Student: The target is a SWIM zinc finger family protein: MRQPNKDDENEISFFVQGSSEDPYMVIFVKRNNDNLSAYCSCPAGENGIYCKHRFNILDGDTENVVSDNLDEVQKIQEWYSNSDIKKARDEVLKINREIQKMKRALAKAKKEVAKAMLD

The starting binder is a nanobody, numbered sequentially: QVQLQESGGGLVQAGGSLRLSCAASAADLSKYDTGWYRQAPGKERAAAAAAFPGGSTQAADSVKGRFTISRDNAKNTVYLQMNSLKPEDTAVYYCAAFNASDWEGFYWGQGTQVTVSS

Predicted structure:
């Protein structure tokens, strides 16, 4: 007999341990090959704010998954690899690299000012 | 838009039993993930039990063996049977529904208070 959330081609659900004894419900929906939606019943997820419960699963982290479907985390990573979420996170990483590059350039320029003052 | 109405809360003595009901309108719950969530004083709302369209269920470890979620699709209603109640089960209990066809996420009821006295 099939478990509906384990056998639903487009939806996978997890109980994820939070700060309390009772868990949060995390739900992933594959809308199409490029479009992945992720939901969490925690306060941050309900308010449209970043929540680690969703992103830890996207990263393959099973440490806080307390439902009996740990093997389905691999399926989420497969859905994620070509998803709109992955593309958006990659753009954030690209921008962060540019910010770090500019921070290093600023630090170097400040050192040159300090060096000139000692001449 | 899905509307959920909880009922069946109240004051109950430790060791007692209570049955919560959640009736839905404007949607057929047979197509929804449904669940009961609870918010204890000073805590965040968290999952107690869930039921899925194919009939499988999940329960939080803290309530396994004591709480049973069930669904009557003909009445468009989801139930939570709570047995062997403890003071730490005192909380506002919320019914929730989720449908993958919908981009809005979870739909919540208004909550019903359960108070377990020692």
């Amino acid at each position: 007999m099939r478990q509906p959330n384990k056998d639903d081609e487009n939806e996978i659900s997890f109980f994820v341990q939070g700060s309390s004894e009772d868990p949060y419900m995390v739900i992933f929906v594959k809308r199409n090959n490029d479009n992945l939606s992720a939901y969490c019943s925690c306060p941050a997820g309900e308010n449209g704010i970043y929540c680690k419960h969703r992103f830890n699963i996207l990263d393959g982290d099973t440490e806080n998954v307390v439902s009996d479907n740990l093997d389905e985390v691999q399926k989420i990573q497969e859905w994620y690899s070509n998803s709109d979420i992955k593309k958006a996170r990659d753009e954030v990483l690209k921008i962060n690299r540019e910010i770090q590059k500019m921070k290093r350039a600023l630090a170097k320029a400040k050192k040159e000012v300090a060096k000139a003052m000692l001449d | 838009q899905v509307q959920l109405q909880e009922s069946g809360g109240g004051l109950v003595q430790a060791g007692g039993s209570l049955r919560l009901s959640c009736a839905a309108s404007a949607a057929d719950l047979s197509k929804y993930d449904t669940g009961w969530y609870r918010q204890a004083p000073g805590k965040e709302r968290a999952a107690a039990a869930a039921a899925f369209p194919g009939g499988s269920t999940q329960a939080a470890d803290s309530v396994k063996g004591r709480f049973t979620i069930s669904r009557d699709n003909a009445k468009n209603t989801v139930y939570l049977q709570m047995n062997s109640l403890k003071p730490e089960d005192t909380a506002v209990y919320y019914c929730a529904a989720f449908n993958a066809s919908d981009w809005e996420g979870f739909y919540w009821g208004q909550g019903t208070q359960v108070t377990v006295s020692s």

Tutor: Every structure here, and every gain, loss or tie, is a computed estimate rather than a measurement.

Student: What happens to affinity when Asp33→Thr and Ala100→Ser enter the binder?

Tutor: Predicted affinity rises, making this the running best. Asp33 in CDR1 sits near the target's Glu11, like charge against like, whereas Thr33 hydrogen-bonds to it. Ser100 in CDR3 keeps alanine's contacts with target Val29 and Arg31 and adds hydrogen bonds to Asp8 and Glu11. Hydroxyls seem to suit this acidic patch, though either mutation could be responsible.

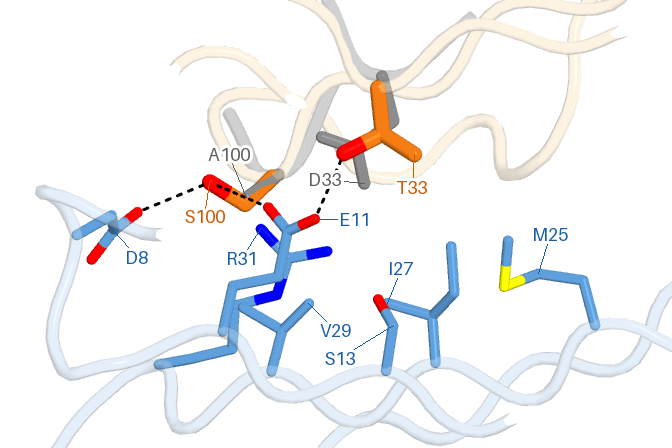
Asp33→Thr and Ala100→Ser near target Asp8 and Glu11, with old side chains gray, new ones orange and target residues blue. Each close-up shows one of several predicted models, with close polar atoms joined by dashes; a bond that most other predictions lack is treated as absent in the text.

Student: Gain, loss or no change from Glu104→Trp with Phe106→Leu?

Tutor: A large predicted loss. In CDR3, Glu104 has no steady contact, but Phe106 lies against target Met25, Ile27, Tyr39, Cys40 and Ser41. Leucine may cover that surface poorly, though the variant cannot be placed reliably enough to tell.

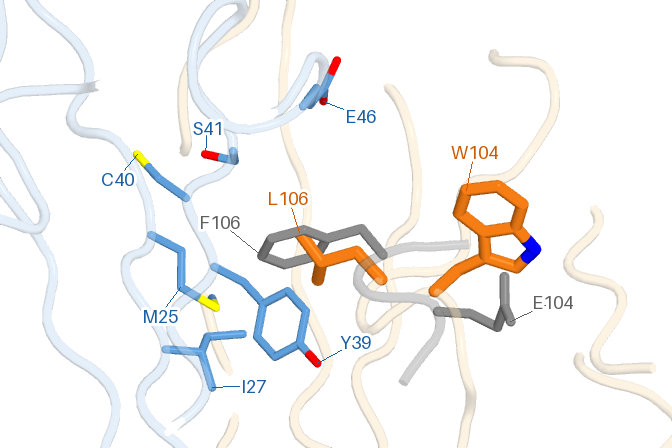
Glu104→Trp and Phe106→Leu, with target Met25, Ile27 and Tyr39.

Student: Is Phe98→Leu with Ser101→Glu a gain or a loss for binding?

Tutor: Seemingly a large loss, with no dependable modelled placement. Phe98 in CDR3 rests on target Glu11, Ile27, Val29 and Tyr39, while Ser101 only grazes Arg31. Removing the ring from that largely hydrophobic patch is the likelier cause.

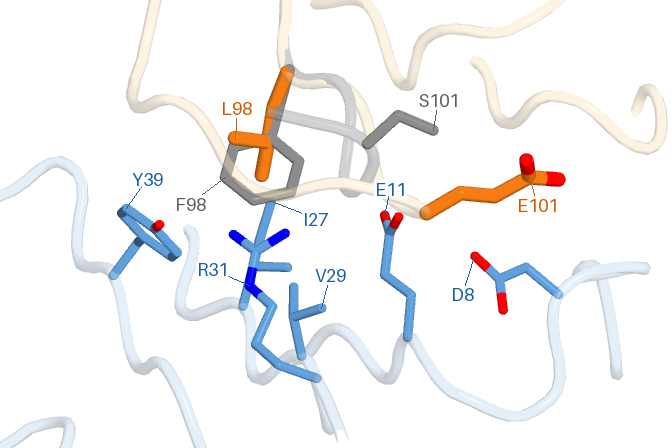
Phe98→Leu and Ser101→Glu laid onto the earlier design's pose, near target Ile27, Val29 and Arg31.

Student: Is Thr33→Asn with Phe98→Val bad news for binding?

Tutor: Yes, very bad news in the prediction, and the binder's position becomes uncertain. Valine has much less reach than phenylalanine, and asparagine may not reproduce Thr33's hydrogen bond to target Glu11.

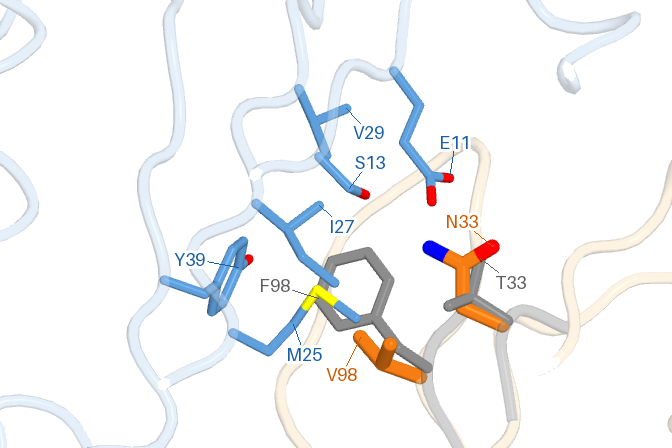
Thr33→Asn and Phe98→Val laid onto the earlier design's pose, near target Glu11 and Ile27.

Student: How do Thr33→His, Thr57→Val, Phe98→Ile and Asp102→Asn change affinity?

Tutor: They probably lower it sharply, and no trustworthy pose emerges. Thr57 in CDR2 only brushes the target's N-terminus, and Asp102's hydrogen bond to target Arg31 involves backbone. I would sooner suspect the loss of Phe98's ring or Thr33's hydroxyl.

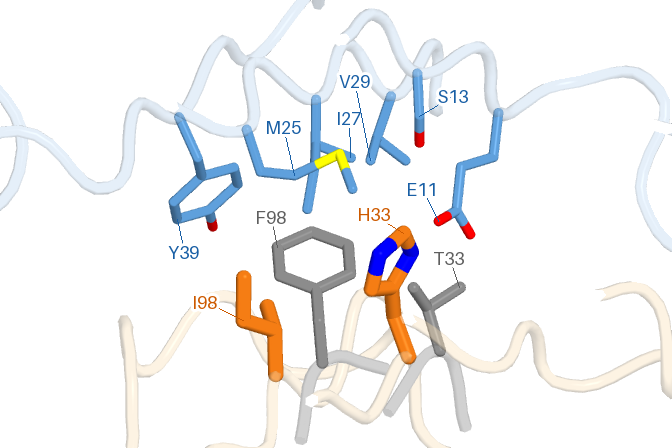
Phe98→Ile and Thr33→His, with target Glu11, Ile27 and Val29.

Student: What happens to affinity with Gly105→Asp and Phe106→Asp?

Tutor: Predicted affinity falls steeply, leaving the pose unresolved. Gly105 only skims target Tyr39, but replacing Phe106 would put a charge against target Met25 and Ile27. Burying a carboxylate on nonpolar side chains is usually costly.

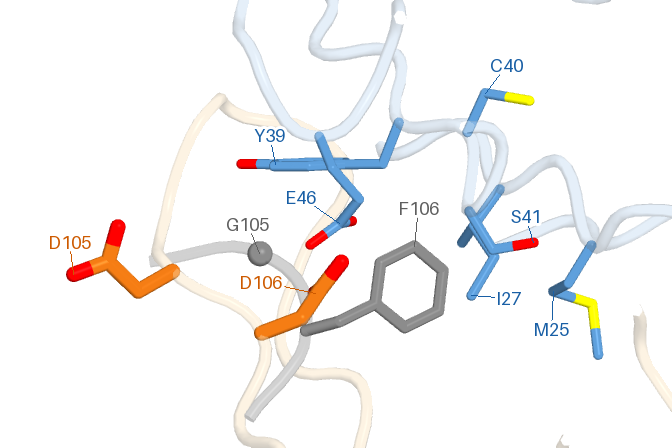
Gly105→Asp and Phe106→Asp laid onto the earlier design's pose, near target Met25, Ile27 and Tyr39.

Student: Gain, loss or no change from Pro53→Lys with Gln58→Glu?

Tutor: A predicted gain, and both mutations join the running best. In CDR2, Pro53 hardly reaches target Asn5, whereas Lys53 forms salt bridges with target Asp8 and Glu11. Glu58 keeps glutamine's contacts with target Phe15 and Ser67 but loses Arg2. The new charge pairing is the more plausible explanation, though it is not isolated.

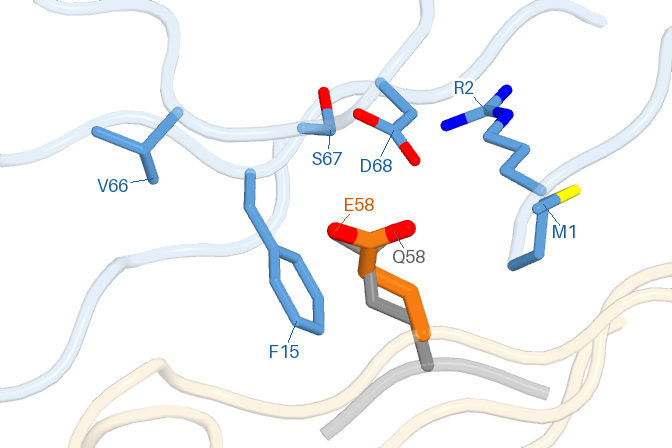
Gln58→Glu, with target Arg2, Phe15 and Ser67.

Student: Do Phe98→Tyr, Glu104→Asp, Gly105→Ser and Phe106→Leu add up to a gain or a loss?

Tutor: Apparently a heavy loss, with no reliable predicted arrangement. Binder positions 104 and 105 scarcely meet target Tyr39, while both phenylalanines lie on target Ile27 and its neighbors. Adding a hydroxyl to one ring and removing the other may disturb that shared surface.

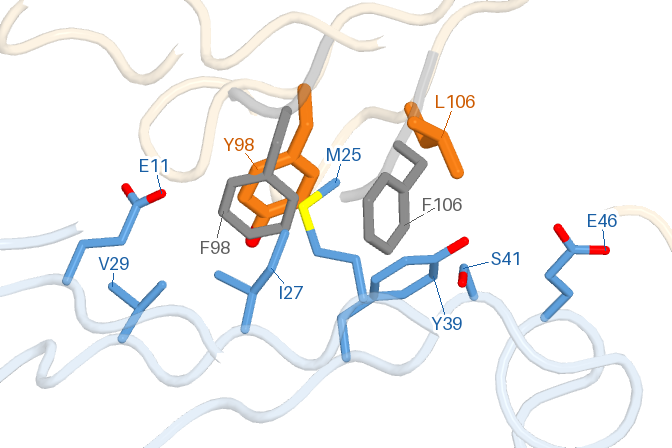
Phe98→Tyr and Phe106→Leu, with target Met25, Ile27, Val29 and Tyr39.

Student: Are Thr33→Ala, Phe52→Leu, Gly54→Arg and Phe98→Trp bad news?

Tutor: Yes, predicted binding is far weaker, and the placement is doubtful. Alanine cannot make Thr33's bond to target Glu11, CDR2 loses the Phe52 ring that touches target Arg2, Ser13 and Met25, and position 98 grows bulkier. Gly54 has only a faint contact with target Asn5. Blame cannot be apportioned.

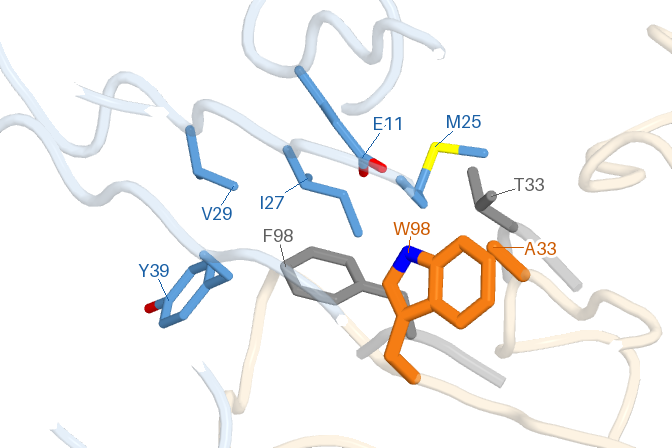
Thr33→Ala and Phe98→Trp, with target Glu11, Ile27 and Val29.

Student: How does Ser101→Tyr with Phe106→Leu change affinity?

Tutor: It probably lowers it greatly, without a credible pose. Ser101 is marginal, just reaching target Arg31. Leu106 has now accompanied large losses with different partners, which suggests it fits poorly over target Met25 and Ile27.

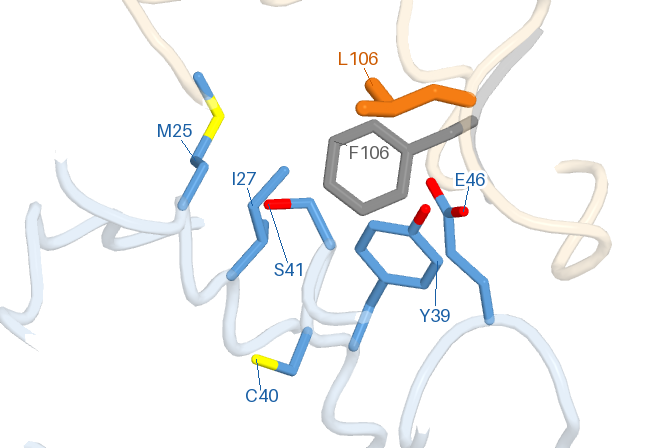
Phe106→Leu, with target Met25, Ile27 and Cys40.

Student: What happens to affinity with Lys53→Ser and Phe98→Trp?

Tutor: Predicted affinity drops a long way, and the binder has no settled position. Serine cannot form Lys53's salt bridges to target Asp8 and Glu11, and tryptophan may fit less well over target Ile27 and Val29.

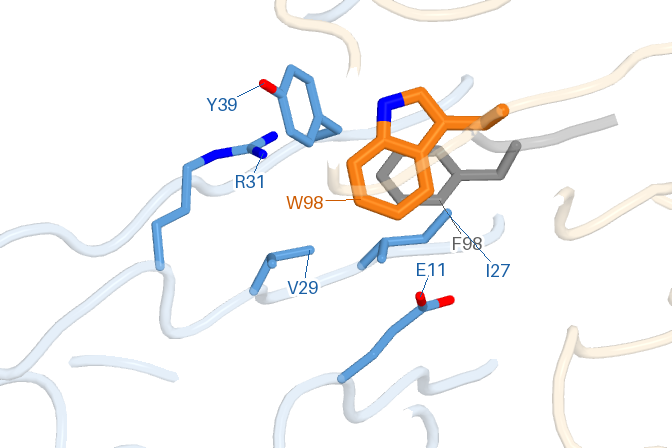
Phe98→Trp, with target Glu11, Ile27, Val29 and Tyr39.

Student: Gain, loss or no change from Phe98→Leu with Ser100→Thr?

Tutor: A large computed loss, with the pose in doubt. Threonine keeps a hydroxyl but adds a methyl where Ser100 meets target Val29. Removing the Phe98 ring from that same valine seems the greater disturbance.

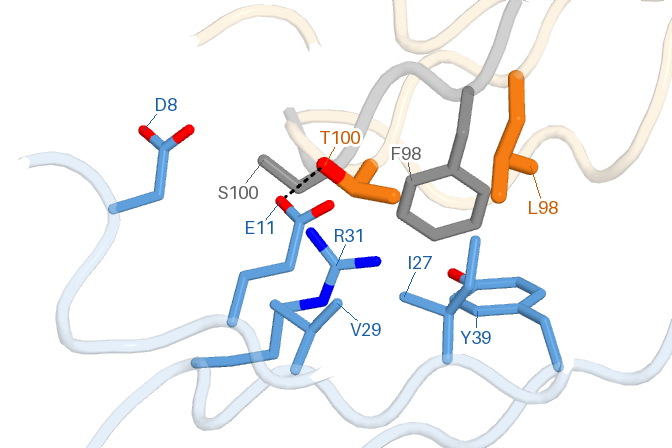
Phe98→Leu and Ser100→Thr, with target Ile27, Val29 and Arg31.

Student: Is the variant with Phe52→Tyr, Ser56→Ala, Ser100→Thr and Asp102→Gly a gain or a loss?

Tutor: Seemingly a large loss in predicted binding. Tyr52 keeps target Met25 but loses Arg2 and Ser13, and Ala56 trades target Arg2 for Pro4. Thr100 retains serine's contacts and also touches target Glu11. Gly102 loses the backbone hydrogen bond to target Arg31, and binder Phe106 leaves target Tyr39. The cost may be spread over both loops.

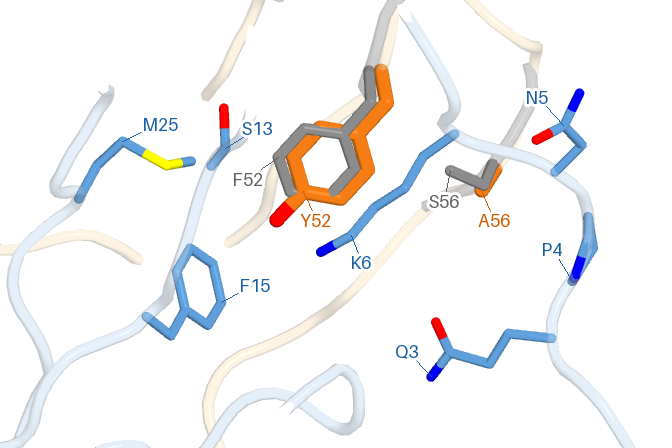
Phe52→Tyr and Ser56→Ala, with target Pro4, Ser13 and Met25.

Student: Are Gly54→Asn, Thr57→Ile, Trp103→Arg and Glu104→His bad news?

Tutor: No, the prediction is good news, and this becomes the running best. Like tryptophan, Arg103 in CDR3 leans on target Arg31, but it adds a hydrogen bond to Asn35 and a backbone one to Tyr39, which may outweigh the like charges. Binder Phe52 also gains target Phe14, Phe15 and Ser67. Asn54 and Ile57 make no lasting contact, and His104 still only grazes target Tyr39. No single mutation can take the credit.

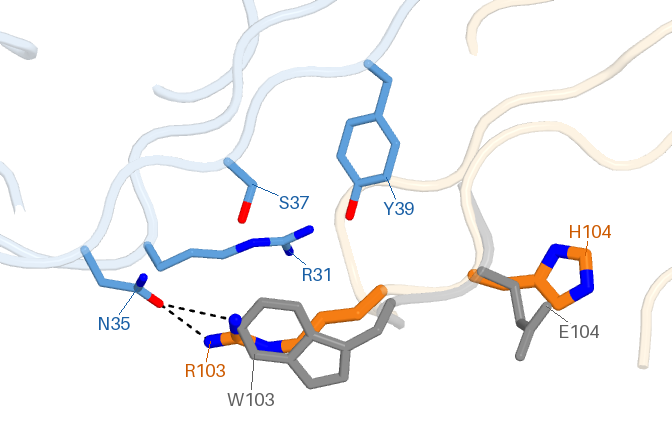
Trp103→Arg and Glu104→His, with target Arg31, Asn35 and Tyr39.

Student: How does Glu58→Gln with Phe106→Met change affinity?

Tutor: It probably leaves it about unchanged, so neither is kept. Gln58 retains glutamate's contacts, including a hydrogen bond to target Asp68's backbone, and adds another to that residue. Met106 touches target Tyr39 instead of Met25, Ile27, Cys40 and Ser41. Binder Arg103 loses its bond to target Tyr39, and framework Trp108 leaves target Ser41 and Glu46. The contacts don't readily explain a tie, but Phe106 is evidently not indispensable.

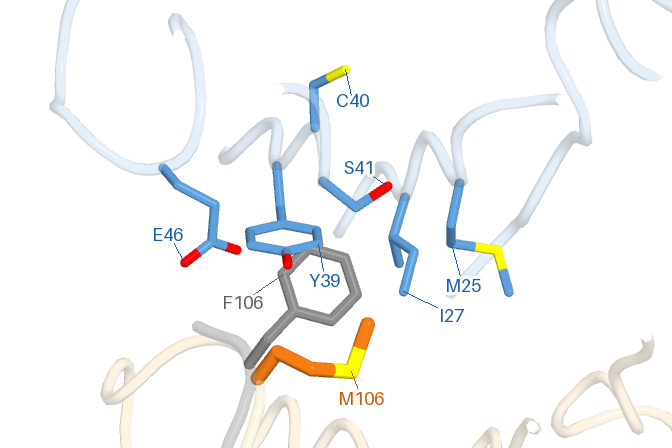
Phe106→Met, with target Met25, Ile27, Tyr39 and Glu46.

Student: What happens to affinity with Glu58→Trp, Phe98→Leu, Arg103→Ser and His104→Leu?

Tutor: Predicted affinity plunges, and no convincing pose remains. Tryptophan brings bulk to where Glu58 meets target Phe15, Ser67 and Asp68, serine probably cannot reach Asn35 as Arg103 does, and Phe98's ring is gone. Any could matter, while His104 has little contact to lose.

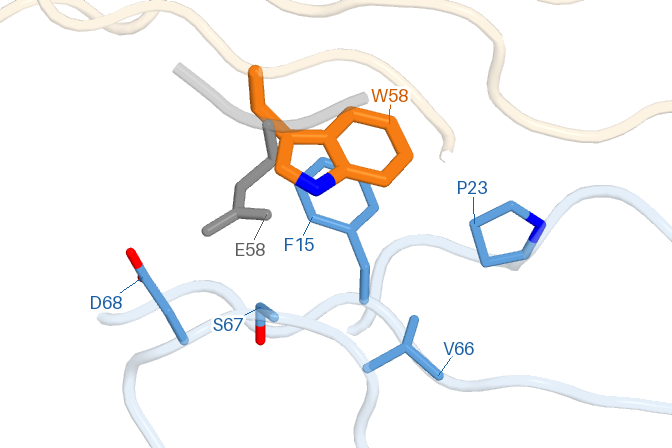
Glu58→Trp, with target Phe15, Ser67 and Asp68.

Student: Gain, loss or no change from Ser100→Met with Ser101→Asn?

Tutor: Essentially no predicted change, so the running best stays. Met100 gives up serine's hydrogen bond to target Glu11 but lies against Asn10 and Glu11, keeping Val29 and the backbone bond to Arg31. Asn101 remains peripheral. Added packing may make up for the lost hydroxyl.

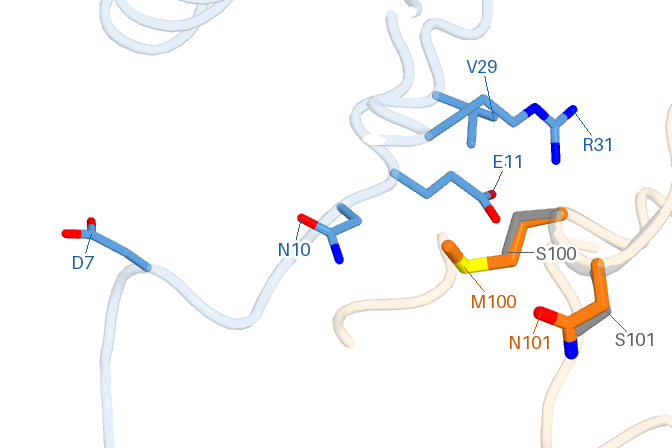
Ser100→Met and Ser101→Asn, with target Asn10, Glu11, Val29 and Arg31.

Student: Is Phe52→Tyr with Phe98→Trp a gain or a loss?

Tutor: Seemingly a large loss in the modelled binding. Trp98 touches the same target residues as phenylalanine, but Tyr52 loses target Phe14, Phe15 and Ser67 while gaining Asn5. Binder Thr33 loses its bond to target Glu11, Lys53 its packing there, and Glu58 its bond to target Asp68. The larger side chains may displace their neighbors, which new contacts with target Ser41 and Glu46 apparently cannot offset.

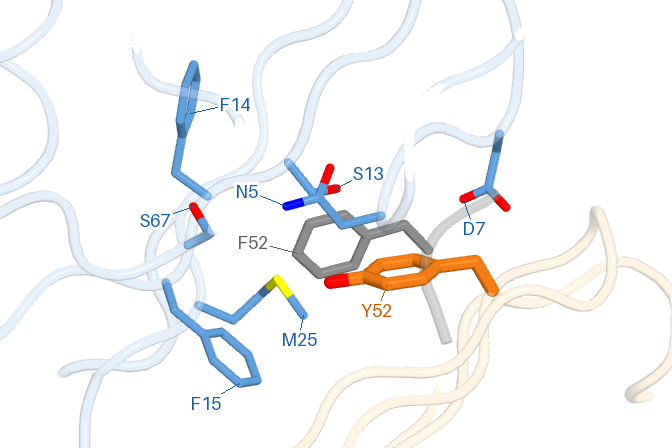
Phe52→Tyr, with target Asn5, Phe14, Phe15 and Ser67.

Student: Is Arg103→Gly with Gly105→Pro bad news?

Tutor: Yes, predicted binding weakens. Gly103 keeps none of arginine's contacts with target Arg31, Asn35 and Tyr39, although Pro105 settles against Tyr39. Binder Asp102 loses its bond to target Arg31, and Phe52 and Ala60 lose target Ser67 and Asp22 respectively. The missing arginine or an altered loop shape could be responsible.

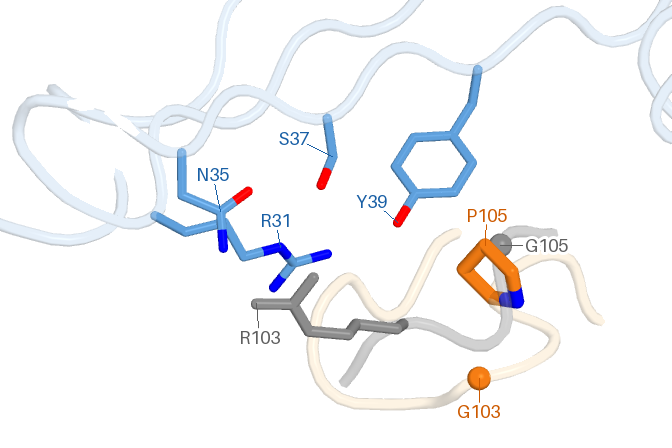
Arg103→Gly and Gly105→Pro, with target Arg31, Asn35 and Tyr39.

Student: Which design is best overall?

Tutor: The one carrying Asp33→Thr, Pro53→Lys, Gly54→Asn, Thr57→Ile, Gln58→Glu, Ala100→Ser, Trp103→Arg and Glu104→His. It is predicted to bind far better than the start, with a confidently modelled interface.

Its sequence is: QVQLQESGGGLVQAGGSLRLSCAASAADLSKYTTGWYRQAPGKERAAAAAAFKNGSIEAADSVKGRFTISRDNAKNTVYLQMNSLKPEDTAVYYCAAFNSSDRHGFYWGQGTQVTVSS

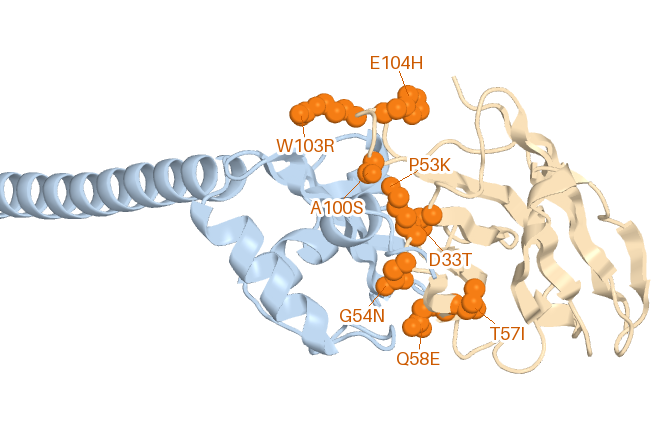
The whole final complex, with the target pale blue, the binder pale orange and side chains differing from the start as orange spheres.

Student: What does this target want from a binder?

Tutor: The predictions favor phenylalanines over its hydrophobic strand residues: binder Phe98 on target Ile27, Val29 and Tyr39, Phe52 on Phe15 and Met25, and Phe106 on Met25 and Ile27. Every variant replacing Phe98 or Phe52 fares far worse, even with another aromatic, though always alongside other mutations. At 106, methionine is tolerated with Gln58, while variants with leucine or aspartate do badly.

Around the target's acidic Asp8 and Glu11, they favor hydrogen-bond donors and positive charge, as in binder Thr33, Lys53 and Ser100, though methionine also serves at 100. Long polar side chains suit position 58, beside target Asp68, and 103, reaching target Asn35. The binder's framework supplies the rest, untested by mutation: Arg38 and Ser62 meet target Asp22, Ala47 meets Pro23, Glu44 meets Tyr24, and Trp108 meets Glu46.

The predictions argue against resizing the rings at 52 and 98, placing an acid beside target Glu11 or on the hydrophobic patch, and stripping away the side chain at 103.